A lone tryptophan sits among the many aliphatic and aromatic side chains of this binding site, which also includes an exposed strand edge and scattered charges. The site belongs to a SUKH-4 family immunity protein from Streptomyces, here the target of a 68-residue minibinder.

Target sequence: MSSAEDYEISFGLPAEFDDGYVWRRAVQESQGWKFPEGVEALIKIGNFPISAVVIDPATGIVYQYTDASMEAIPVHADVSSLAKTIGSFVAYVENYTRADDDEDVEYARRKREVDAIHDAIRLVDPLPFAHECSEWVEMSDNLEGGIYT

Starting binder sequence: MSDKERFKRIAKLYRSGVSFNKSHIIYALLAIEDPEQKERIIEFARFVFGDEFEELLEEYERRKRRRR

Predicted starting complex, target first:
């Protein structure tokens, strides 16, 4: 493995795993999943904490998909939006420095800073924080609570 | 951004539960027909995989030739 800290969290997916990460409408609906309207296939490209990160190859739209809801929820207009969102949150965590011992003051500050990230991302993509079940909403709540900093 | 800084970024994402897989990205590139969307996926892969990106491109081109 190169010097990249590329953590291969492919869930035990060896190099010969070719068909287990392409979800096709006909197959998945026969198993009880609800595919988004107009989507014929979804390709897993990664993971959020409790969802698969999947992409519609016809449109480039990124979804999160989990058995719990049995639905794919659109979370990015494209992977450029995904990269920007990742970068914004990582930069926030890397640059965070606690300024005050009063937790109410720090919570209010973190909330303002996370809201600013939301505003910046919404300028280019309305999707990442639109659905209440978005994993980005959960990550934002955790950041506001001080869990990742 | 240096490769060391990219590695730190990915390690922090991993601790948050966000991760990506090279083989999955290659299959997305093979399945996507729109050249603009292919270019976006390539740029995303460069962002995520850093210095392993060229290895990923070589594997993609190899598989692409096989499918033709």
């Amino acid at each position: 493995m190169s010097s990249a800290e590329d953590y291969e969290i492919s869930f035990g997916l060896p190099a010969e795993f070719d068909d287990g990460y392409v979800w096709r409408r006909a197959v998945q609906e026969s198993q009880g999943w609800k595919f988004p309207e107009g989507v014929e296939a979804l390709i897993k490209i990664g993971n959020f904490p409790i969802s698969a990160v999947v992409i519609d190859p016809a449109t480039g739209i990124v979804y999160q998909y989990t058995d719990a809801s049995m639905e794919a929820i659109p979370v990015h207009a494209d992977v450029s939006s995904l990269a920007k969102t990742i970068g914004s949150f990582v930069a926030y965590v890397e640059n965070y420095t606690r300024a005050d011992d009063d937790e109410d003051v720090e919570y209010a500050r973190r909330k303002r800073e996370v809201d600013a990230i939301h505003d910046a991302i919404r300028l280019v993509d309305p999707l990442p924080f639109a659905h209440e079940c978005s994993e980005w909403v959960e990550m934002s709540d955790n950041l506001e609570g001080g869990i990742y900093t | 951004m240096s490769d060391k800084e990219r590695f730190k970024r990915i390690a922090k994402l991993y601790r948050s539960g966000v991760s990506f897989n090279k083989s999955h990205i290659i299959y997305a590139l093979l399945a996507i027909e729109d050249p603009e969307q292919k270019e976006r996926i390539i740029e995303f892969a460069r962002f995520v995989f850093g210095d392993e990106f060229e290895e990923l491109l070589e594997e993609y081109e190899r598989r692409k030739r096989r499918r033709r």

All structures and changes in binding were predicted computationally, and none was confirmed by measurement.

At the start, binder Ser19 and Asn21 formed backbone hydrogen bonds with target Asn47 and Ile45. Binder Phe20, Phe44 and Phe47 lay along the target helix bearing Leu82, Ala83 and Ile86, and binder Arg40 made a salt bridge to target Asp78. Each variant was built from the running best, initially this design, and compared with it.

## Variant 1: positions 18 and 27

Changing binder Val18 to His and Tyr27 to Arg gave a variant predicted to bind worse. Loop residue Val18 had grazed target Phe48 and Met139, whereas histidine found no steady partner. In helix 2, position 27 left the ring of target Tyr21 for Asp19 and Gly20. The binder also shifted, so the cost could not be assigned to either substitution.

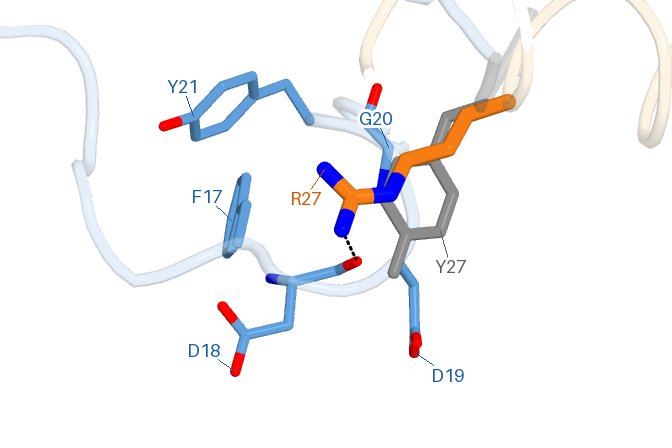
Binder Tyr27 to Arg near target Asp19, Gly20 and Tyr21, with the old side chain gray, the new one orange and target residues blue. In every panel, a dashed line is a polar contact in that particular model; the description keeps to bonds found in a majority of the models.

## Variant 2: positions 44 and 52

With Phe44 to Asp and Glu52 to Trp, the binder was predicted to bind far worse, and no reliable placement emerged. Phe44, in helix 3, had covered target Val79, Leu82 and Ala83, while Glu52 in helix 4 had only skimmed the target's N-terminus. Putting a charge against that nonpolar patch was the likelier cause, since aspartate is costly to strip of water.

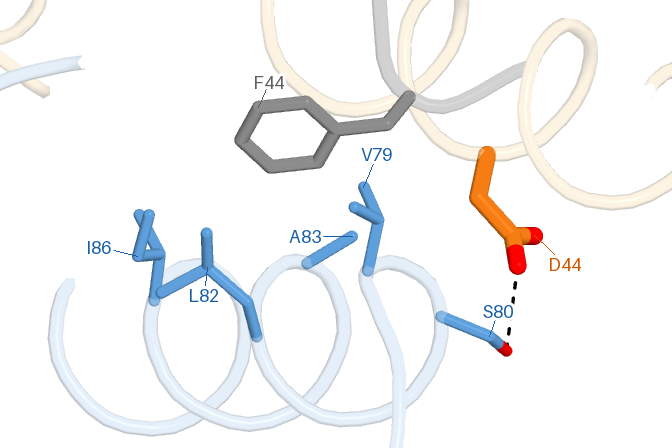
Binder Phe44 to Asp beside target Val79, Leu82, Ala83 and Ile86.

## Variant 3: positions 14 and 18

The variant carrying Tyr14 to Arg and Val18 to Ile was predicted to bind better and became the running best. Position 14, in helix 1, gave up its contact with target Tyr7, but the longer isoleucine reached target Phe48 and Trp136. Closer nonpolar contact plausibly helped, although the binder also moved and its Tyr27 left target Tyr21.

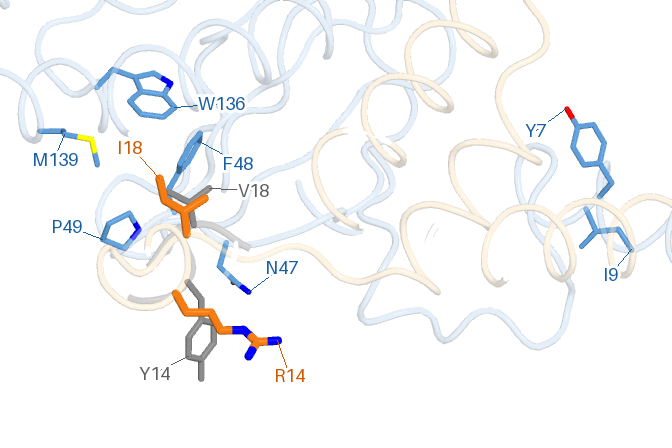
Binder Val18 to Ile and Tyr14 to Arg, with target Tyr7, Phe48, Trp136 and Met139.

## Variant 4: positions 16 and 24

Ser16 to Met together with His24 to Leu was predicted to bind better, and both were carried forward. At the end of helix 1, serine had scarcely reached the target, whereas methionine settled against its Val93, Met139 and Tyr148. In helix 2, leucine gave up histidine's hydrogen bond to the backbone of target Lys44, stayed beside Tyr21 and Lys44, and added Leu13 and Ile45. Broader hydrophobic burial probably outweighed both that bond and the lost contact between binder Ile18 and target Phe48.

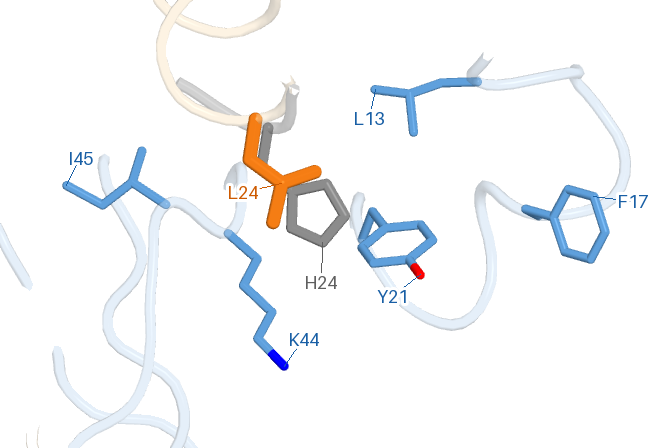
Binder His24 to Leu among target Leu13, Tyr21, Lys44 and Ile45.

## Variant 5: positions 21 and 40

After Asn21 to Ala and Arg40 to Pro, the design was predicted to bind far worse. Strand position 21 lost its backbone hydrogen bond with target Ile45, and position 40 lost its salt bridge to target Asp78. Proline lacks an amide hydrogen and may have distorted helix 3, though the weakened strand pairing could also have been responsible.

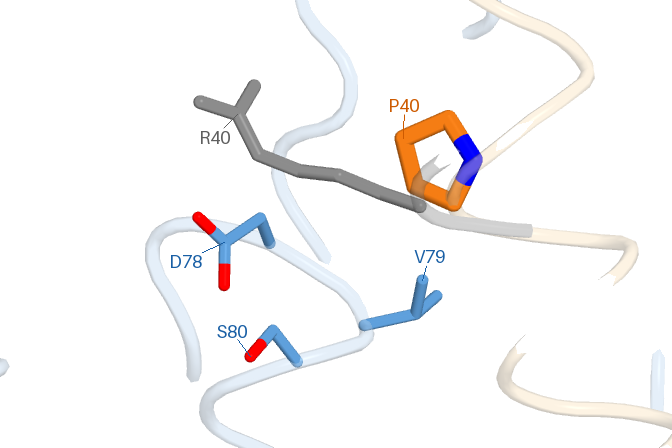
Binder Arg40 to Pro near target Asp78, Val79 and Ser80.

## Variant 6: positions 30 and 40

Leu30 to Phe with Arg40 to Asn was predicted to bind about as well as the running best, which was retained. Position 30 in helix 2, previously without a steady partner, met target Tyr7. Asn40 replaced the salt bridge with a hydrogen bond to target Ser80. The bridge thus seemed dispensable, at least with these new contacts present.

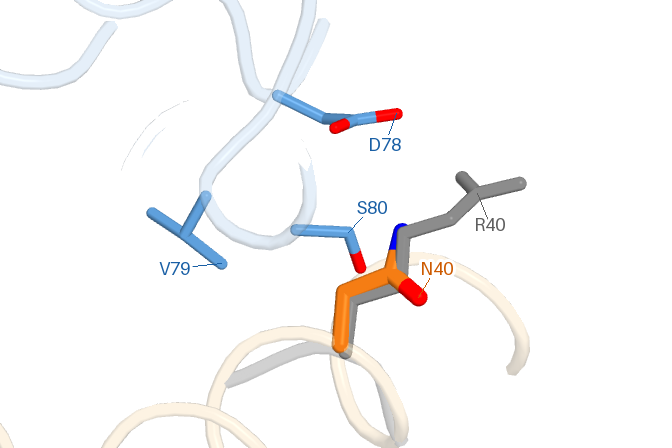
Binder Arg40 to Asn beside target Asp78 and Ser80.

## Variant 7: positions 24 and 30

Predicted binding hardly moved with Leu24 to Met and Leu30 to Phe. Methionine kept target Tyr21 and gained Phe17, but let go of Leu13, Lys44 and Ile45, while Phe30 again met target Tyr7. Position 24 appeared to accept more than one nonpolar shape.

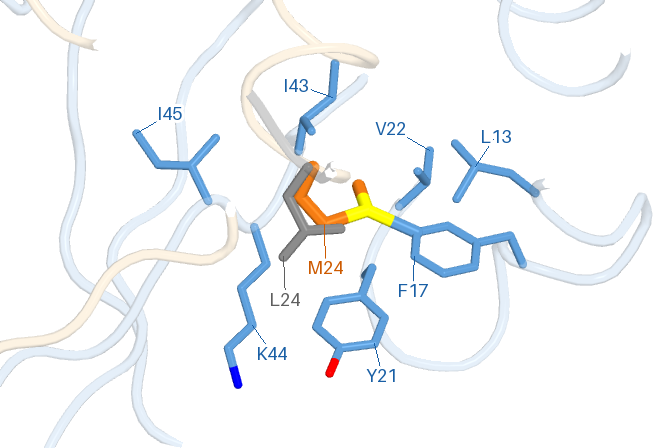
Binder Leu24 to Met among target Leu13, Phe17, Tyr21 and Ile45.

## Variant 8: positions 63 and 67

Substituting Arg63 to Lys and Arg67 to Glu left predicted binding essentially unchanged. In helix 4, Arg63 had donated a hydrogen bond to the backbone of target Ser10, which lysine did not maintain. Glu67 reached target Phe11, where arginine had held no steady contact. Such peripheral interactions may contribute little because water competes for the polar groups.

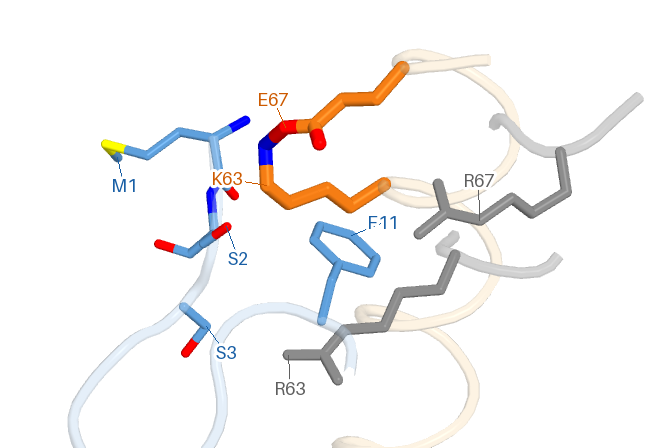
Binder Arg63 to Lys and Arg67 to Glu near target Ser2, Ser3 and Phe11, with the old binder laid onto the new pose.

## Variant 9: positions 37 and 66

The pairing of Gln37 to Ser and Arg66 to Asn was predicted to bind much the same. Gln37, in helix 3, had brushed target Thr59, Gly60 and Asp78, and the shorter serine fell away from them. Position 66 had no lasting contact before or after, so there was apparently little to lose.

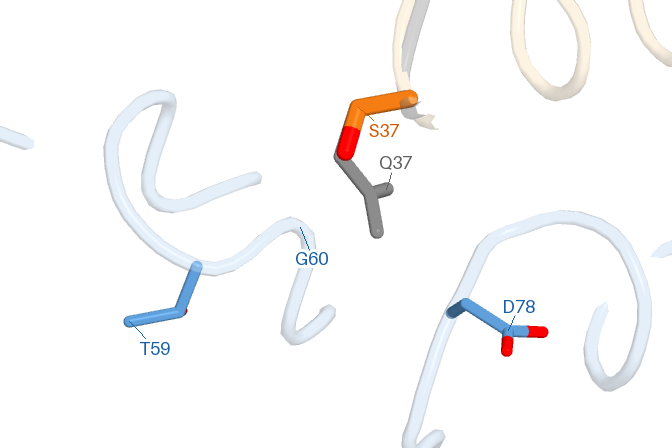
Binder Gln37 to Ser near target Thr59, Gly60 and Asp78.

## Variant 10: positions 30 and 63

With Leu30 to Ile and Arg63 to Leu, binding was predicted to be neither better nor worse. Ile30 nestled against target Ser3, Ala4 and Tyr7. Leu63 lay against target Ser10 and Phe11 but could not make arginine's hydrogen bond. Extra nonpolar contact around the target's N-terminal helix brought no net predicted gain.

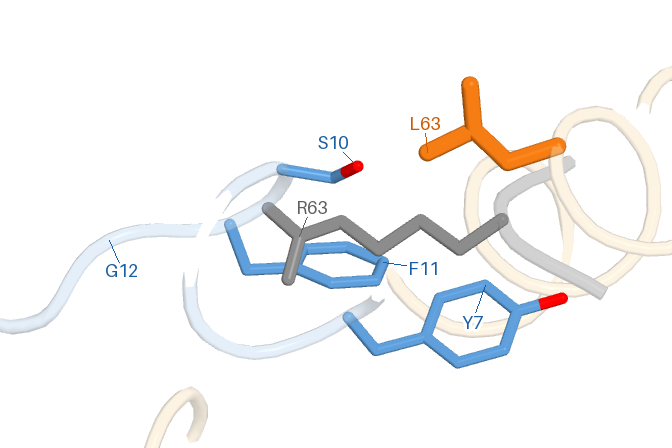
Binder Arg63 to Leu beside target Ser10 and Phe11.

## Variant 11: positions 21 and 30

Asn21 to Asp plus Leu30 to Ser also made little predicted difference. Asp21 preserved the backbone hydrogen bond with target Ile45, suggesting that the strand could pair with either side chain. Ser30, like the leucine before it, had no stable partner.

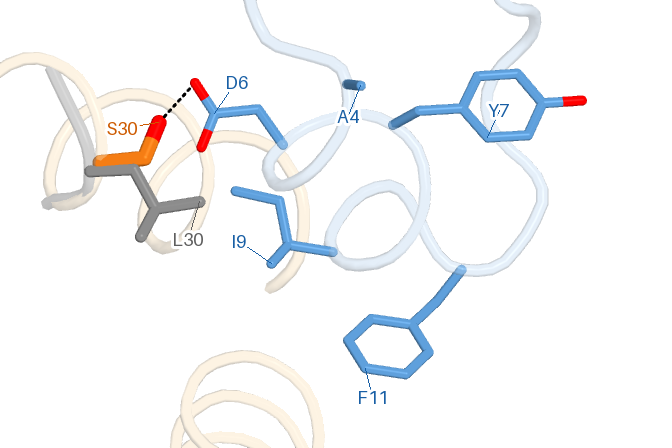
Binder Leu30 to Ser near target Ala4, Asp6 and Tyr7.

## Variant 12: positions 13 and 16

A variant with Leu13 to Lys and Met16 to Ser was predicted to bind worse. Leu13 had rested on target Ile86 and Val90, and lysine held neither. Serine lost target Val93 and only grazed Met139 and Tyr148, and the binder shifted. Helix 1 probably needed a nonpolar face here, although the two losses could not be weighed separately.

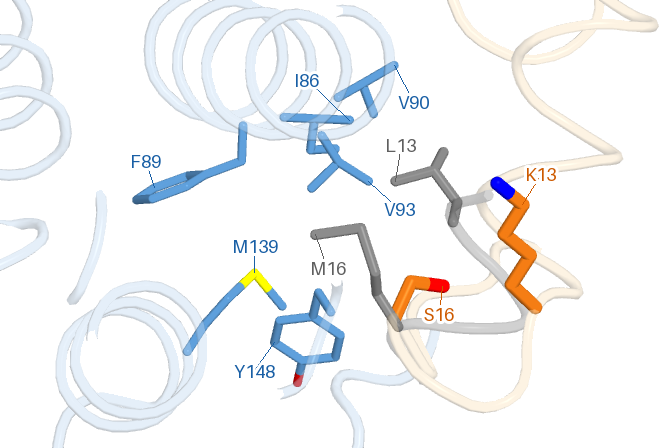
Binder Met16 to Ser and Leu13 to Lys, with target Ile86, Val90, Val93, Met139 and Tyr148.

## Variant 13: positions 15 and 37

Combining Arg15 to Gly with Gln37 to Lys gave a design predicted to bind better, which became the running best. Position 15, in helix 1, remained marginally in touch with target Tyr148, while Lys37 lay more firmly against target Thr59. Elsewhere, binder Ser23 gained a hydrogen bond to target Tyr7, Ile26 met the same ring, and Leu30 reached target Ser3. A better seating of helix 2 may have helped, but the contacts did not show how either substitution caused it.

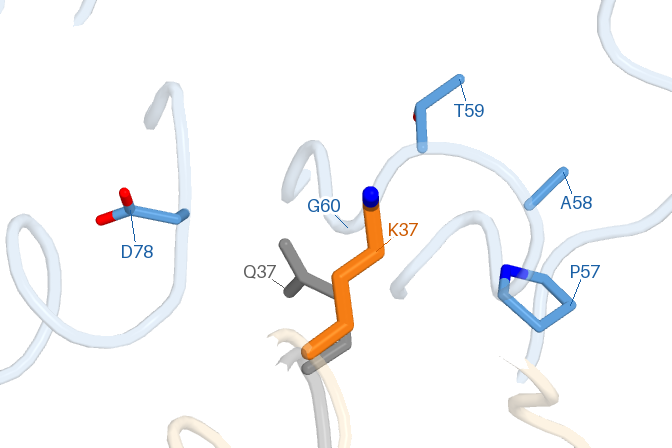
Binder Gln37 to Lys near target Thr59, Gly60 and Asp78.

## Variant 14: positions 21 and 27

The binder was predicted to bind worse with Asn21 to Asp and Tyr27 to Arg. Asp21 kept its backbone bond but lost target Phe17. Tyr27 had by now settled against target Ala4, Val22 and Ile43, and arginine traded these for a salt bridge to Asp18. Binder Ser23 and Ile26 also left target Tyr7, and binder Met16 left target Val93. The new charge pair apparently did not make up for these losses.

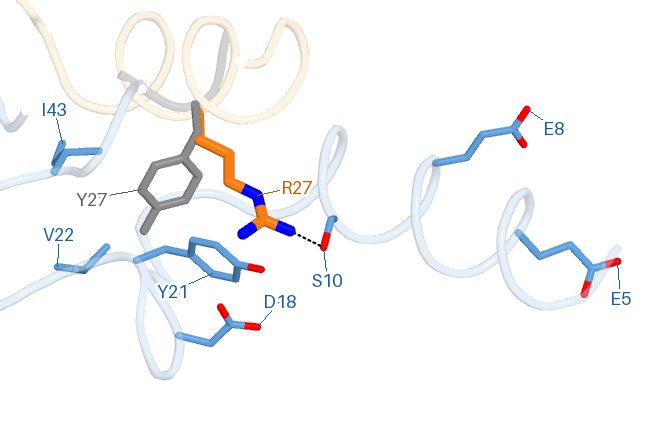
Binder Tyr27 to Arg with target Asp18, Tyr21, Val22 and Ile43.

## Variant 15: positions 37 and 44

Lys37 to Gly with Phe44 to Val was predicted to bind far worse. Glycine lost target Thr59, and valine retained only Val79 of the target patch that had also included Leu82, Ala83 and Ile86. The binder shifted, breaking the backbone bond between its Asn21 and target Ile45. Valine was probably too small for the patch, and both new residues tend to weaken helices.

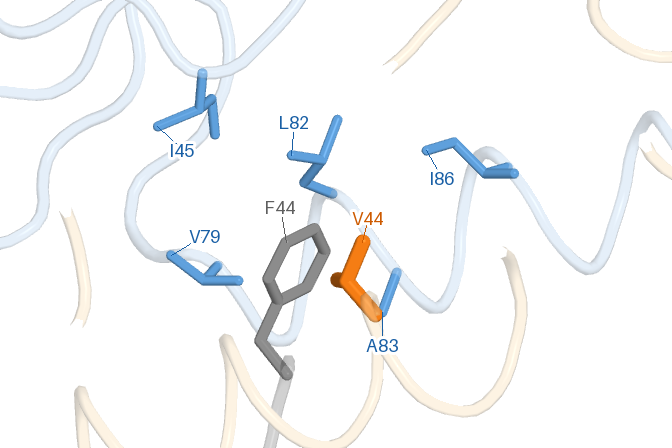
Binder Phe44 to Val beside target Val79, Leu82, Ala83 and Ile86.

## Variant 16: positions 27 and 48

For Tyr27 to Arg and Val48 to Leu, predicted binding stayed about level. Arginine left target Ala4, Val22 and Ile43 and only skimmed Leu13, Phe17 and Tyr21, while position 48 in helix 3 remained without a steady partner. Helix 2 again lost its Ser23 and Ile26 contacts with target Tyr7. The contacts did not explain why this was tolerated, but the result cautioned against blaming Arg27 alone for earlier setbacks.

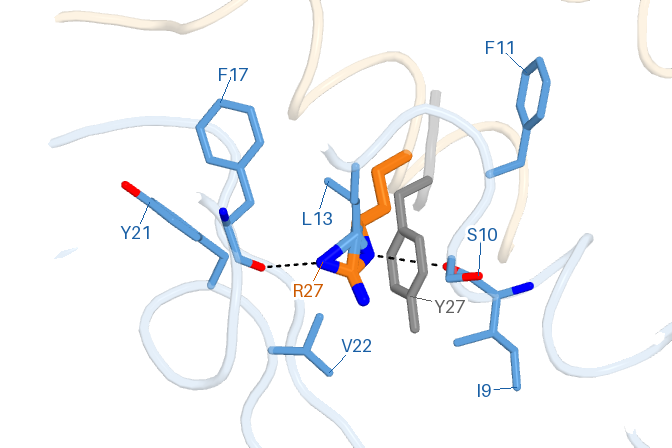
Binder Tyr27 to Arg near target Leu13, Phe17, Tyr21 and Val22.

## Variant 17: positions 47 and 67

Changing Phe47 to Ile and Arg67 to Phe produced a variant predicted to bind worse. In helix 3, the ring of Phe47 had covered target Ala83 and Ile86, whereas isoleucine scarcely reached Ala83. Position 67 lost the salt bridge to target Asp6 and hydrogen bond to Ser10 that it made in the running best. Since Arg67 had been replaced before without predicted cost, the missing ring seemed the likelier cause, though this was not isolated.

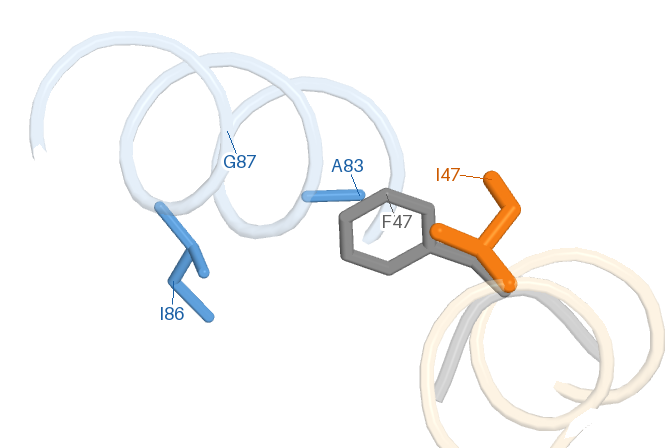
Binder Phe47 to Ile beside target Ala83, Ile86 and Gly87.

## What the predictions favored

The overall best was variant 13, which carried Tyr14 to Arg, Arg15 to Gly, Ser16 to Met, Val18 to Ile, His24 to Leu and Gln37 to Lys. It was predicted to bind far better than the starting design, with a confidently modelled interface.

Final binder sequence: MSDKERFKRIAKLRGMGISFNKSLIIYALLAIEDPEKKERIIEFARFVFGDEFEELLEEYERRKRRRR

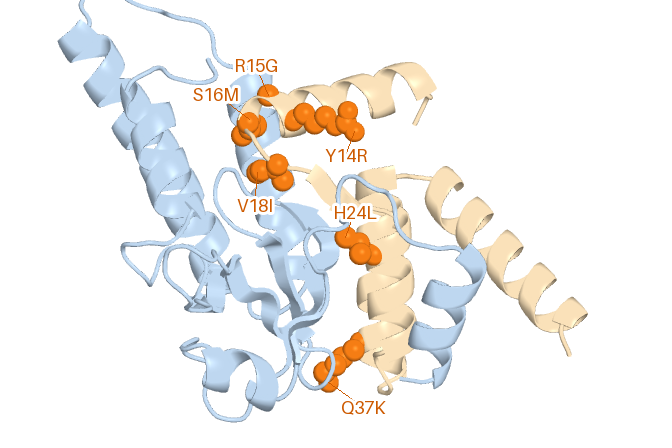
The final complex, with the target pale blue, the binder pale orange and side chains that differ from the start as orange spheres.

The predictions favored a broad hydrophobic face around a short strand pairing. Binder Phe44 and Phe47, with Phe20 alongside, supplied large rings for the target helix running from Val79 to Ile86. Nonpolar Leu13, Met16 and Ile18 extended the cover over target Val90, Val93, Trp136 and Met139, and leucine or methionine suited binder position 24 beside target Tyr21. Binder positions 19 and 21 provided backbone bonds to target Asn47 and Ile45, with asparagine the safer choice at 21.

At the rim, binder Lys37 and Tyr27 belonged to the best design, while positions 30, 63 and 66 tolerated varied side chains, and added contacts or salt bridges did not reliably improve predicted binding. Because substitutions came in pairs, individual roles remained inferences. With that caveat, the predictions favored avoiding smaller or charged residues at 44, loss of the ring at 47, polar residues at 13 and 16, proline in helix 3, and anything that loosened the strand pairing.